# Mutating a nanobody against a ParE-like toxin

The target is a bacterial protein containing a ParE-like toxin domain. Its binding site combines a charged helix near the N-terminus with a largely hydrophobic surface formed by strands, loops and a C-terminal helix.

Target sequence: MTSDTTREFRRRLAALSPDVRAYARRAYARWMRDPWHPSLQFKTIHQTLPIYSVRIGLHWRAIGVKRDDMIVWFWIGSHKHYDQKVEQLRRTQ

Starting nanobody (VHH): QVQLVETGGGLVQPGGSLRLSCTASGFPFGFFTMTWYRQAPGKQRELVAVIYGDDGSTNYTDSVRGRFTISRDNTKNMVYLQMNSLKPEDTAVYYCNVEGFGSWGQGTQVTVSS

Predicted starting complex, target first:
């Protein structure tokens, strides 16, 4: 399984502290070796769309869309913002 | 299913204006970054404008900055491209796109000629 990122993801990542960017690099490296590693909590978060989340360190999450054998990461943020984002995504349209 | 439908293209003289519209459905529109791309005959598809989902900020490729304006209406699931001071070099098929899904509409033809 491969991955890519959107303009929004890259912009959000660049705005985060160096520590969070390091957490993201470690999570990405682990995901590349084993996407289903339990510490990643890589799972679907939408009933009908192929939208996944992944854990980044203790307090951060990323969200992506699965296309074929690839995940395109479009969002990264704190756990608090993640809960709000997931709720909004699940309301659809 | 993610669907994008572009409208508003046409034939216009240099210096004229057009407003393109894109109707989006099948995804939580207000939280995704939307983009306009264009493709001239024999050329690769190129970015024109972006409107970010997180804060609604915009950006443009240099050749259209100051002439084109991207906007969105989250209550109608629409994204727009206001195109002013059109030049023959703007002639292309224009596509809207939602970042993440990789979905494209059919495009709308813009032709700028005297």
């Amino acid at each position: 399984m491969t991955s890519d990122t959107t303009r929004e993801f890259r912009r959000r990542l660049a705005a985060l502290s160096p520590d969070v960017r390091a957490y993201a690099r470690r999570a990405y490296a682990r995901w590349m070796r084993d996407p289903w590693h339990p510490s990643l909590q890589f799972k679907t978060i939408h009933q009908t769309l192929p939208i996944y989340s992944v854990r980044i360190g203790l307090h951060w999450r990323a969200i992506g869309v699965k296309r074929d054998d690839m995940i395109v990461w479009f969002w990264i943020g704190s756990h608090k913002h993640y809960d709000q984002k997931v709720e909004q995504l699940r309301r659809t349209q | 299913q993610v669907q994008l439908v572009e409208t508003g293209g046409g034939l216009v003289q240099p210096g004229g204006s057009l407003r393109l519209s894109c109707t989006a459905s099948g995804f939580p529109f207000g939280f995704f970054t939307m983009t306009w791309y264009r493709q001239a005959p024999g050329k690769q598809r190129e970015l024109v404008a972006v409107i970010y989902g997180d804060d609604g900020s915009t950006n443009y490729t240099d050749s259209v900055r100051g002439r084109f304006t991207i906007s969105r209406d989250n209550t109608k699931n629409m994204v727009y491209l206001q195109m002013n001071s059109l030049k023959p070099e703007d002639t292309a098929v224009y596509y809207c796109n939602v970042e993440g899904f990789g979905s494209w509409g059919q495009g709308t033809q813009v032709t700028v000629s005297s």

All structures and binding outcomes here were computed, and none was measured in an assay. Residues are numbered sequentially along each chain, not by an antibody scheme. Each mutant was built on and compared with the running best, initially the starting nanobody.

## p.Pro28Glu/p.Gly53Glu

With p.Pro28Glu/p.Gly53Glu, predicted binding was far weaker. CDR1's Pro28 had rested against target Leu49, Leu89 and Thr92, while CDR2's Gly53 grazed target Glu8. The mutant could not be placed reliably. Either new carboxylate might be unfavorable, one beside leucines and the other beside an acid.

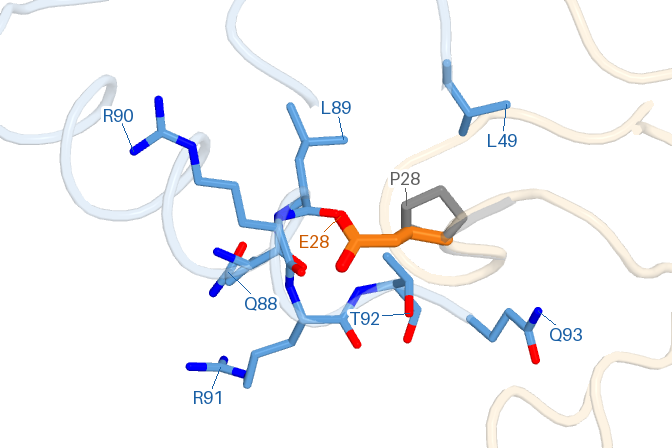
The p.Pro28Glu mutation overlaid on the earlier pose near target Leu49, Leu89 and Thr92, with the old side chain gray, the new one orange and target residues blue. Throughout, dashed lines are the polar contacts of just the one model drawn; the text goes by what most predictions agree on, which may be fewer bonds.

## p.Thr33Glu

The CDR1 mutation p.Thr33Glu improved predicted binding and was carried forward. Threonine had hydrogen-bonded to target Glu8. Glutamate packed against target Arg7, formed a salt bridge with it, and hydrogen-bonded to the backbone of both residues. These gains apparently outweighed the like charge of Glu8 and the loss of binder Glu99's packing and hydrogen bond with Arg7.

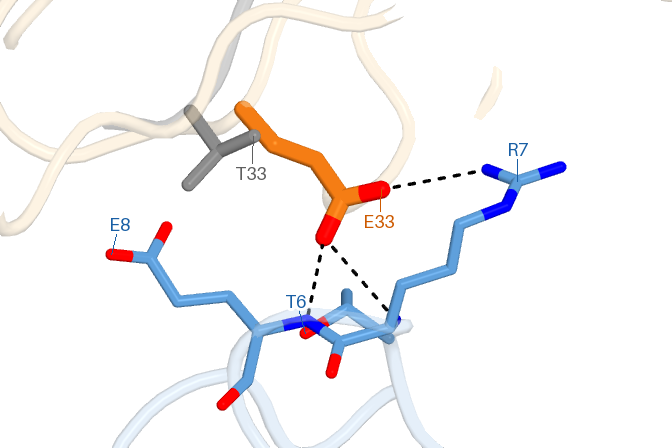
The p.Thr33Glu mutation beside target Thr6, Arg7 and Glu8.

## p.Tyr52Ser/p.Glu99Asn

The p.Tyr52Ser/p.Glu99Asn mutant was a poorer predicted binder. In CDR2, Tyr52 had lain against target Arg7, Glu8 and Arg11, whereas serine offered only a hydrogen bond to Glu8. In CDR3, Asn99 gave up a salt bridge to target Arg7, instead packing against it and bonding to its backbone, contacts that binder Glu33 lost. Either mutation could be responsible.

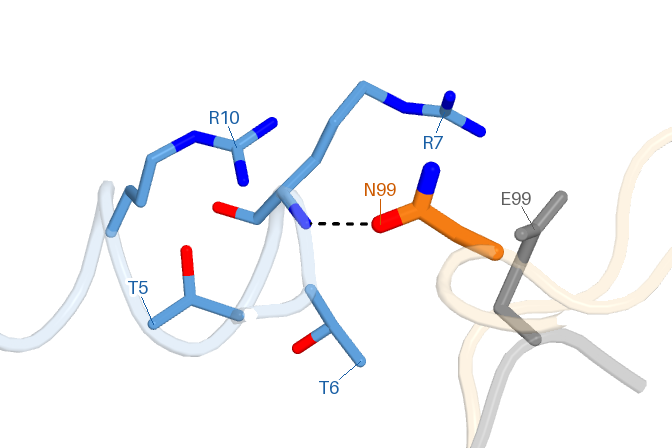
The p.Glu99Asn mutation near target Thr6 and Arg7.

## p.Gly30Ser/p.Gly100Pro

Predicted binding was stronger with p.Gly30Ser/p.Gly100Pro, and both mutations joined the running best. CDR1 position 30 made no consistent contact before or after. In CDR3, Pro100 settled against target Thr6, Val65 and Val72, which glycine had only brushed, and took over from binder Phe101 in making a backbone hydrogen bond to target Arg67. Proline may fill space and stiffen the loop, although its effect was not isolated.

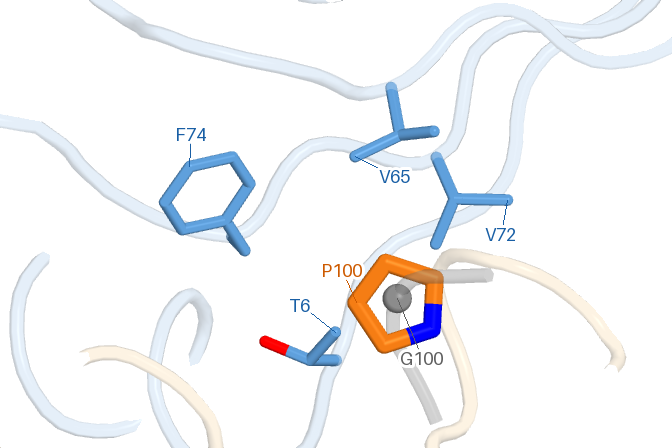
The p.Gly100Pro mutation among target Thr6, Val65, Val72 and Phe74.

## p.Phe101Val

In CDR3, p.Phe101Val greatly reduced predicted binding. Phenylalanine had covered target Leu49 and Val65; valine instead met target Val72 and made a backbone hydrogen bond to Arg67. Binder Pro28 and Pro100 also lost some packing, suggesting that the large ring supports a wider hydrophobic cluster.

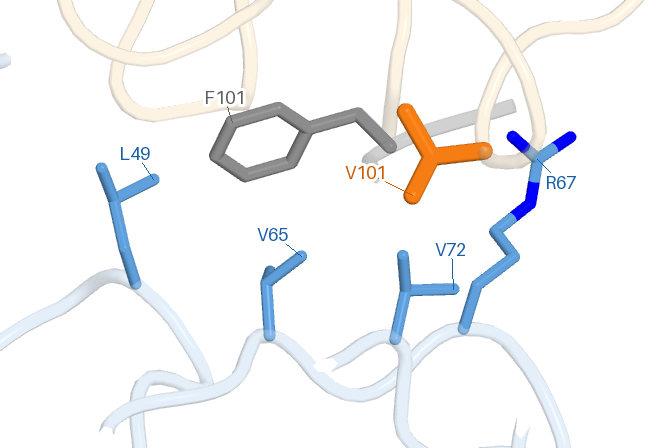
The p.Phe101Val mutation with target Leu49, Val65, Arg67 and Val72.

## p.Phe27Ala/p.Pro100Met

Together, p.Phe27Ala/p.Pro100Met made a much poorer predicted binder. CDR1's Phe27 had only skimmed target Leu49 and Gln93, and alanine still grazed Leu49. Met100 kept proline's packing partners and added target Phe74, but lost the backbone hydrogen bond to target Arg67. That loss or altered CDR1 support could contribute.

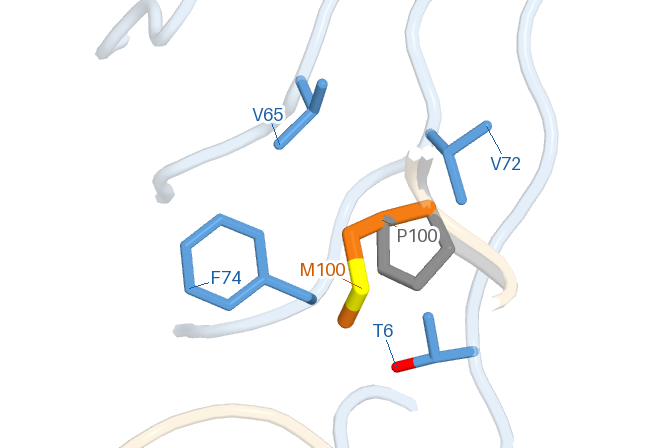
The p.Pro100Met mutation among target Thr6, Val65, Val72 and Phe74.

## p.Pro28Val

Predicted binding was weaker with p.Pro28Val. Valine retained contact with target Leu89 and Thr92 but not Leu49, and binder Phe32 exchanged target Val65 for Leu89. Hydrophobicity alone seemed unable to replace the shape of proline's ring.

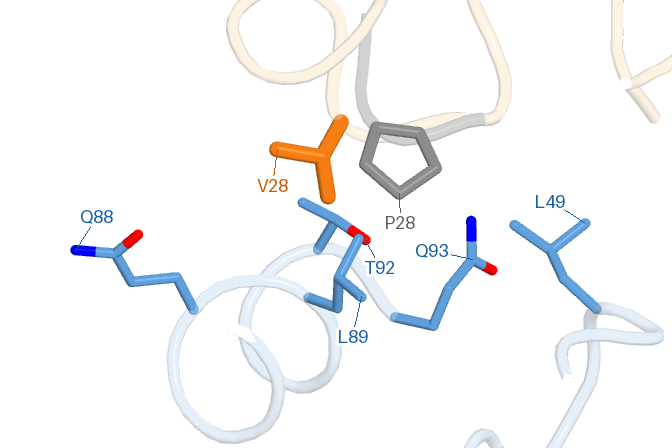
The p.Pro28Val mutation near target Leu49, Leu89 and Thr92.

## p.Gly53Ala

The p.Gly53Ala mutant was a better predicted binder and became the running best. This CDR2 position made the same backbone hydrogen bond to target Glu8 before and after, so the contacts do not explain the gain. Alanine's methyl group may restrict the loop's flexibility while adding little bulk.

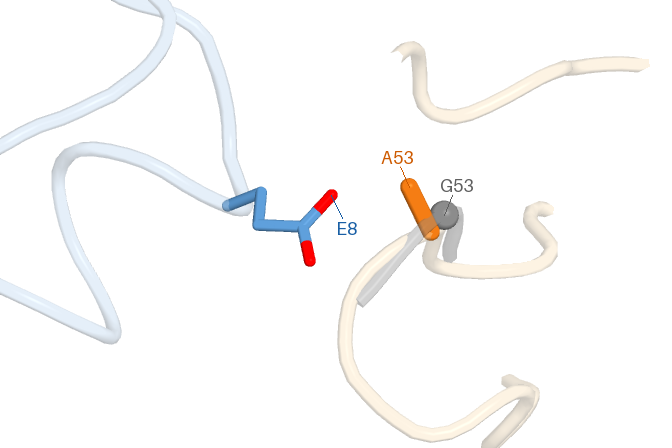
The p.Gly53Ala mutation beside target Glu8.

## p.Ala53Gln/p.Phe101Glu

After p.Ala53Gln/p.Phe101Glu, predicted binding was sharply reduced. Binder Gln53 lost the backbone hydrogen bond to target Glu8, and Glu101 made no lasting contact where phenylalanine had met target Leu49 and Val65. The nanobody shifted, and its Glu33 lost its bonds to the target backbone. A carboxylate probably suits that hydrophobic patch poorly, but glutamine's bulk may also matter.

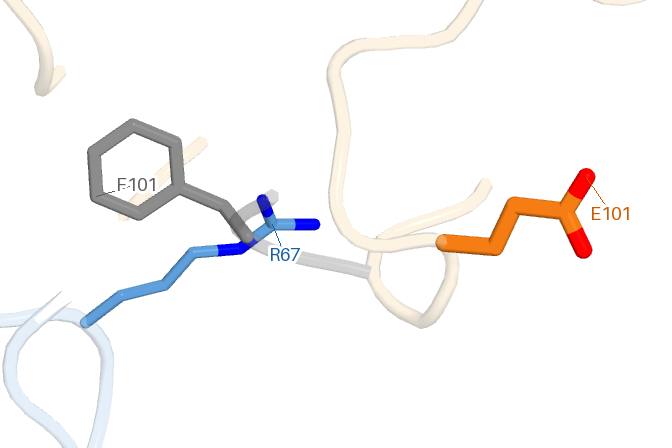
The p.Phe101Glu mutation near target Arg67, with the previous binder overlaid on the new pose.

## p.Phe27Glu/p.Tyr52Glu

The pair p.Phe27Glu/p.Tyr52Glu gave far weaker predicted binding. It removed one binder ring from near target Leu49 and Gln93 and another from against target Arg7, Glu8 and Arg11. No dependable arrangement emerged, so the new contacts are unknown. Nearby arginines did not guarantee that added acids would help.

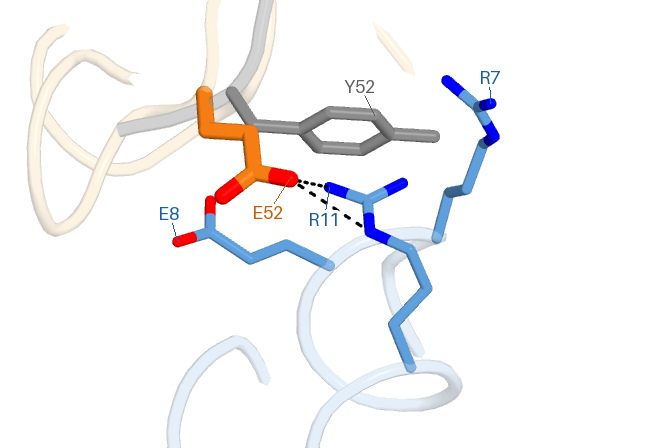
The p.Tyr52Glu mutation with target Arg7, Glu8 and Arg11.

## p.Glu33Arg

The charge reversal p.Glu33Arg greatly reduced predicted binding. Glutamate's salt bridge to target Arg7 and its bonds to the target backbone disappeared. Arginine leaned on target Glu8 but brought positive charge close to Arg7, which also lost contact with binder Leu47 and Tyr52. Complementing Arg7 appears to matter more here than complementing Glu8.

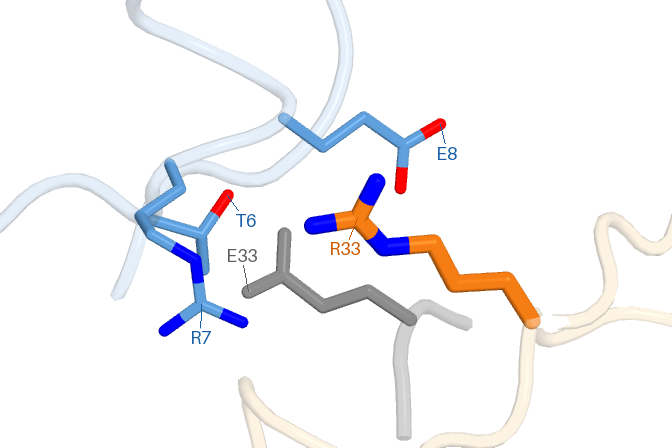
The p.Glu33Arg mutation beside target Thr6, Arg7 and Glu8.

## p.Pro28Ala

With p.Pro28Ala, the nanobody was a poorer predicted binder. Alanine kept target Leu89 but lost Leu49, and binder Phe32 again left target Val65. The resemblance to the valine mutant suggests that proline helps position CDR1.

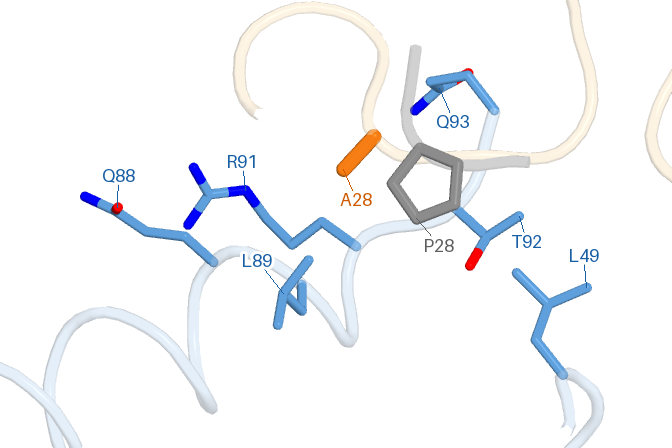
The p.Pro28Ala mutation near target Leu49 and Leu89.

## p.Pro100Val

The p.Pro100Val mutation weakened predicted binding. Valine preserved packing with target Thr6, Val65 and Val72 and added Phe74, yet binder positions 99 and 100 both lost their backbone hydrogen bonds to target Arg67. Loop geometry seemed to count for more than extra hydrophobic contact.

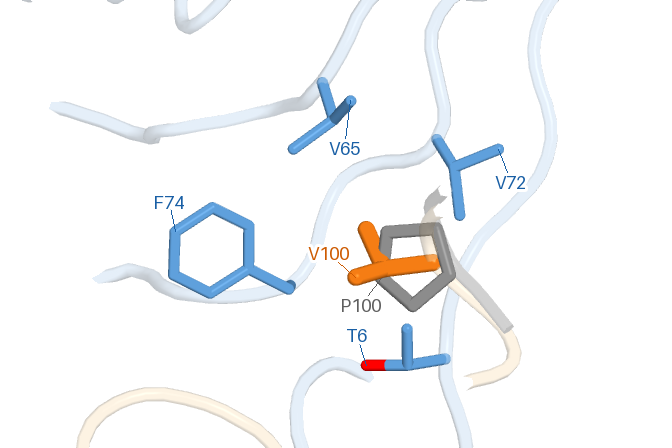
The p.Pro100Val mutation among target Thr6, Val65, Val72 and Phe74.

## p.Gly102Ala

Predicted binding was essentially unchanged by p.Gly102Ala, so the running best kept glycine. This CDR3 position went from brushing target Arg7's counterpart on the strands, Arg67, to resting against it, without evident benefit.

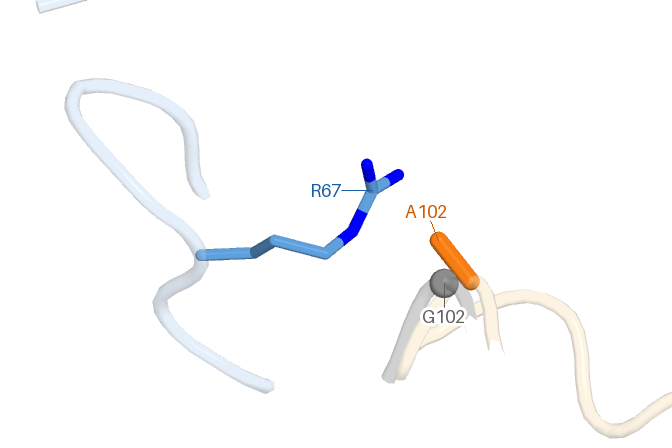
The p.Gly102Ala mutation beside target Arg67.

## p.Pro100Tyr

The p.Pro100Tyr mutant had much weaker predicted binding. Tyrosine contacted target Thr5, Thr6 and Val72 but not Val65, and the backbone bonds from binder positions 99 and 100 to target Arg67 vanished again. Its bulky ring probably fits poorly where proline sat.

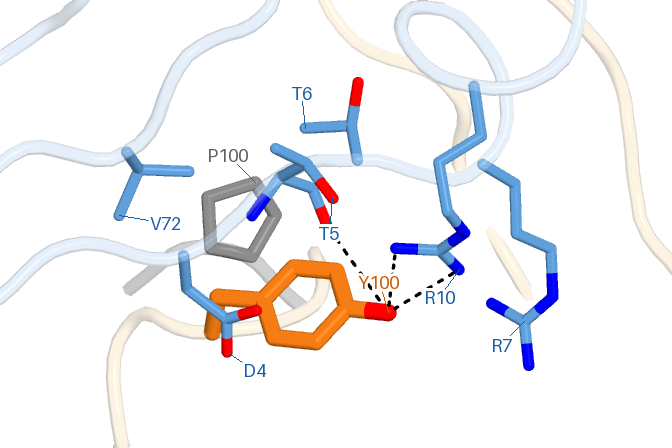
The p.Pro100Tyr mutation near target Thr5, Thr6 and Val72, with the previous binder overlaid on the new pose.

## p.Glu33Arg/p.Asp54Leu

Combining p.Glu33Arg/p.Asp54Leu produced a far poorer predicted binder, with no reliable placement on the target. It removed the acids that formed salt bridges from CDR1 to target Arg7 and from CDR2 to target Arg12. Because p.Glu33Arg was already very damaging alone, leucine's share is unclear.

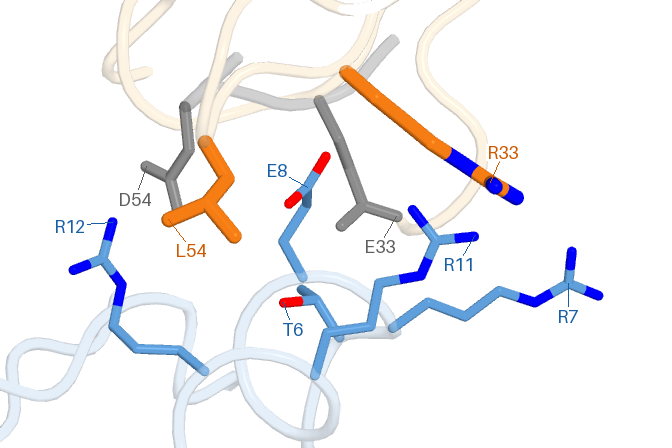
The p.Glu33Arg/p.Asp54Leu mutations with target Arg7, Glu8, Arg11 and Arg12.

## The final design and what the target favors

The overall best design carried p.Gly30Ser/p.Thr33Glu/p.Gly53Ala/p.Gly100Pro. Its predicted binding was far stronger than the starting nanobody's, and its interface was modelled with confidence.

Final sequence: QVQLVETGGGLVQPGGSLRLSCTASGFPFSFFEMTWYRQAPGKQRELVAVIYADDGSTNYTDSVRGRFTISRDNTKNMVYLQMNSLKPEDTAVYYCNVEPFGSWGQGTQVTVSS

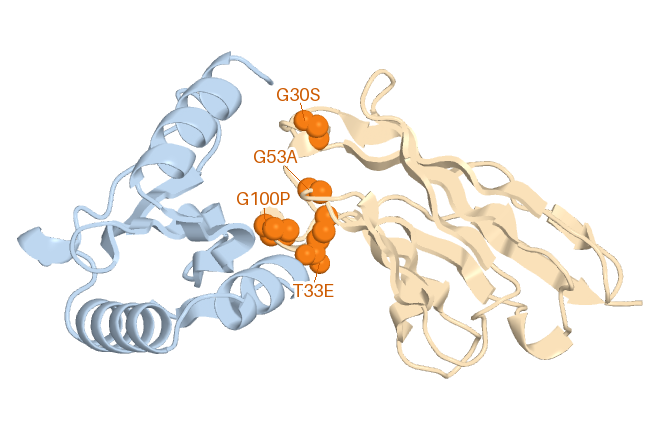
The final complex, with the target pale blue, the binder pale orange and side chains that differ from the start as orange spheres.

At the charged helix, the predictions favor glutamate at binder position 33, pairing with target Arg7 and the adjoining backbone, and a small alanine at 53. Binder Tyr52 packs along this helix while Asp54 and Asp55 pair with target Arg12 and Arg11, respectively, although none of these three was mutated alone.

On the hydrophobic surface, the predictions favor proline at binder position 28 against target Leu49 and Leu89, phenylalanine at 101 against target Leu49 and Val65, and proline at 100, with its backbone bond to target Arg67. Binder Phe31 and Phe32, never varied, complete this face.

The predictions argue against positive charge at position 33, shrinking Phe101 or replacing either proline, even with another hydrophobic residue. Less certainly, since the evidence comes from double mutants, they also disfavor acids facing the hydrophobic surface.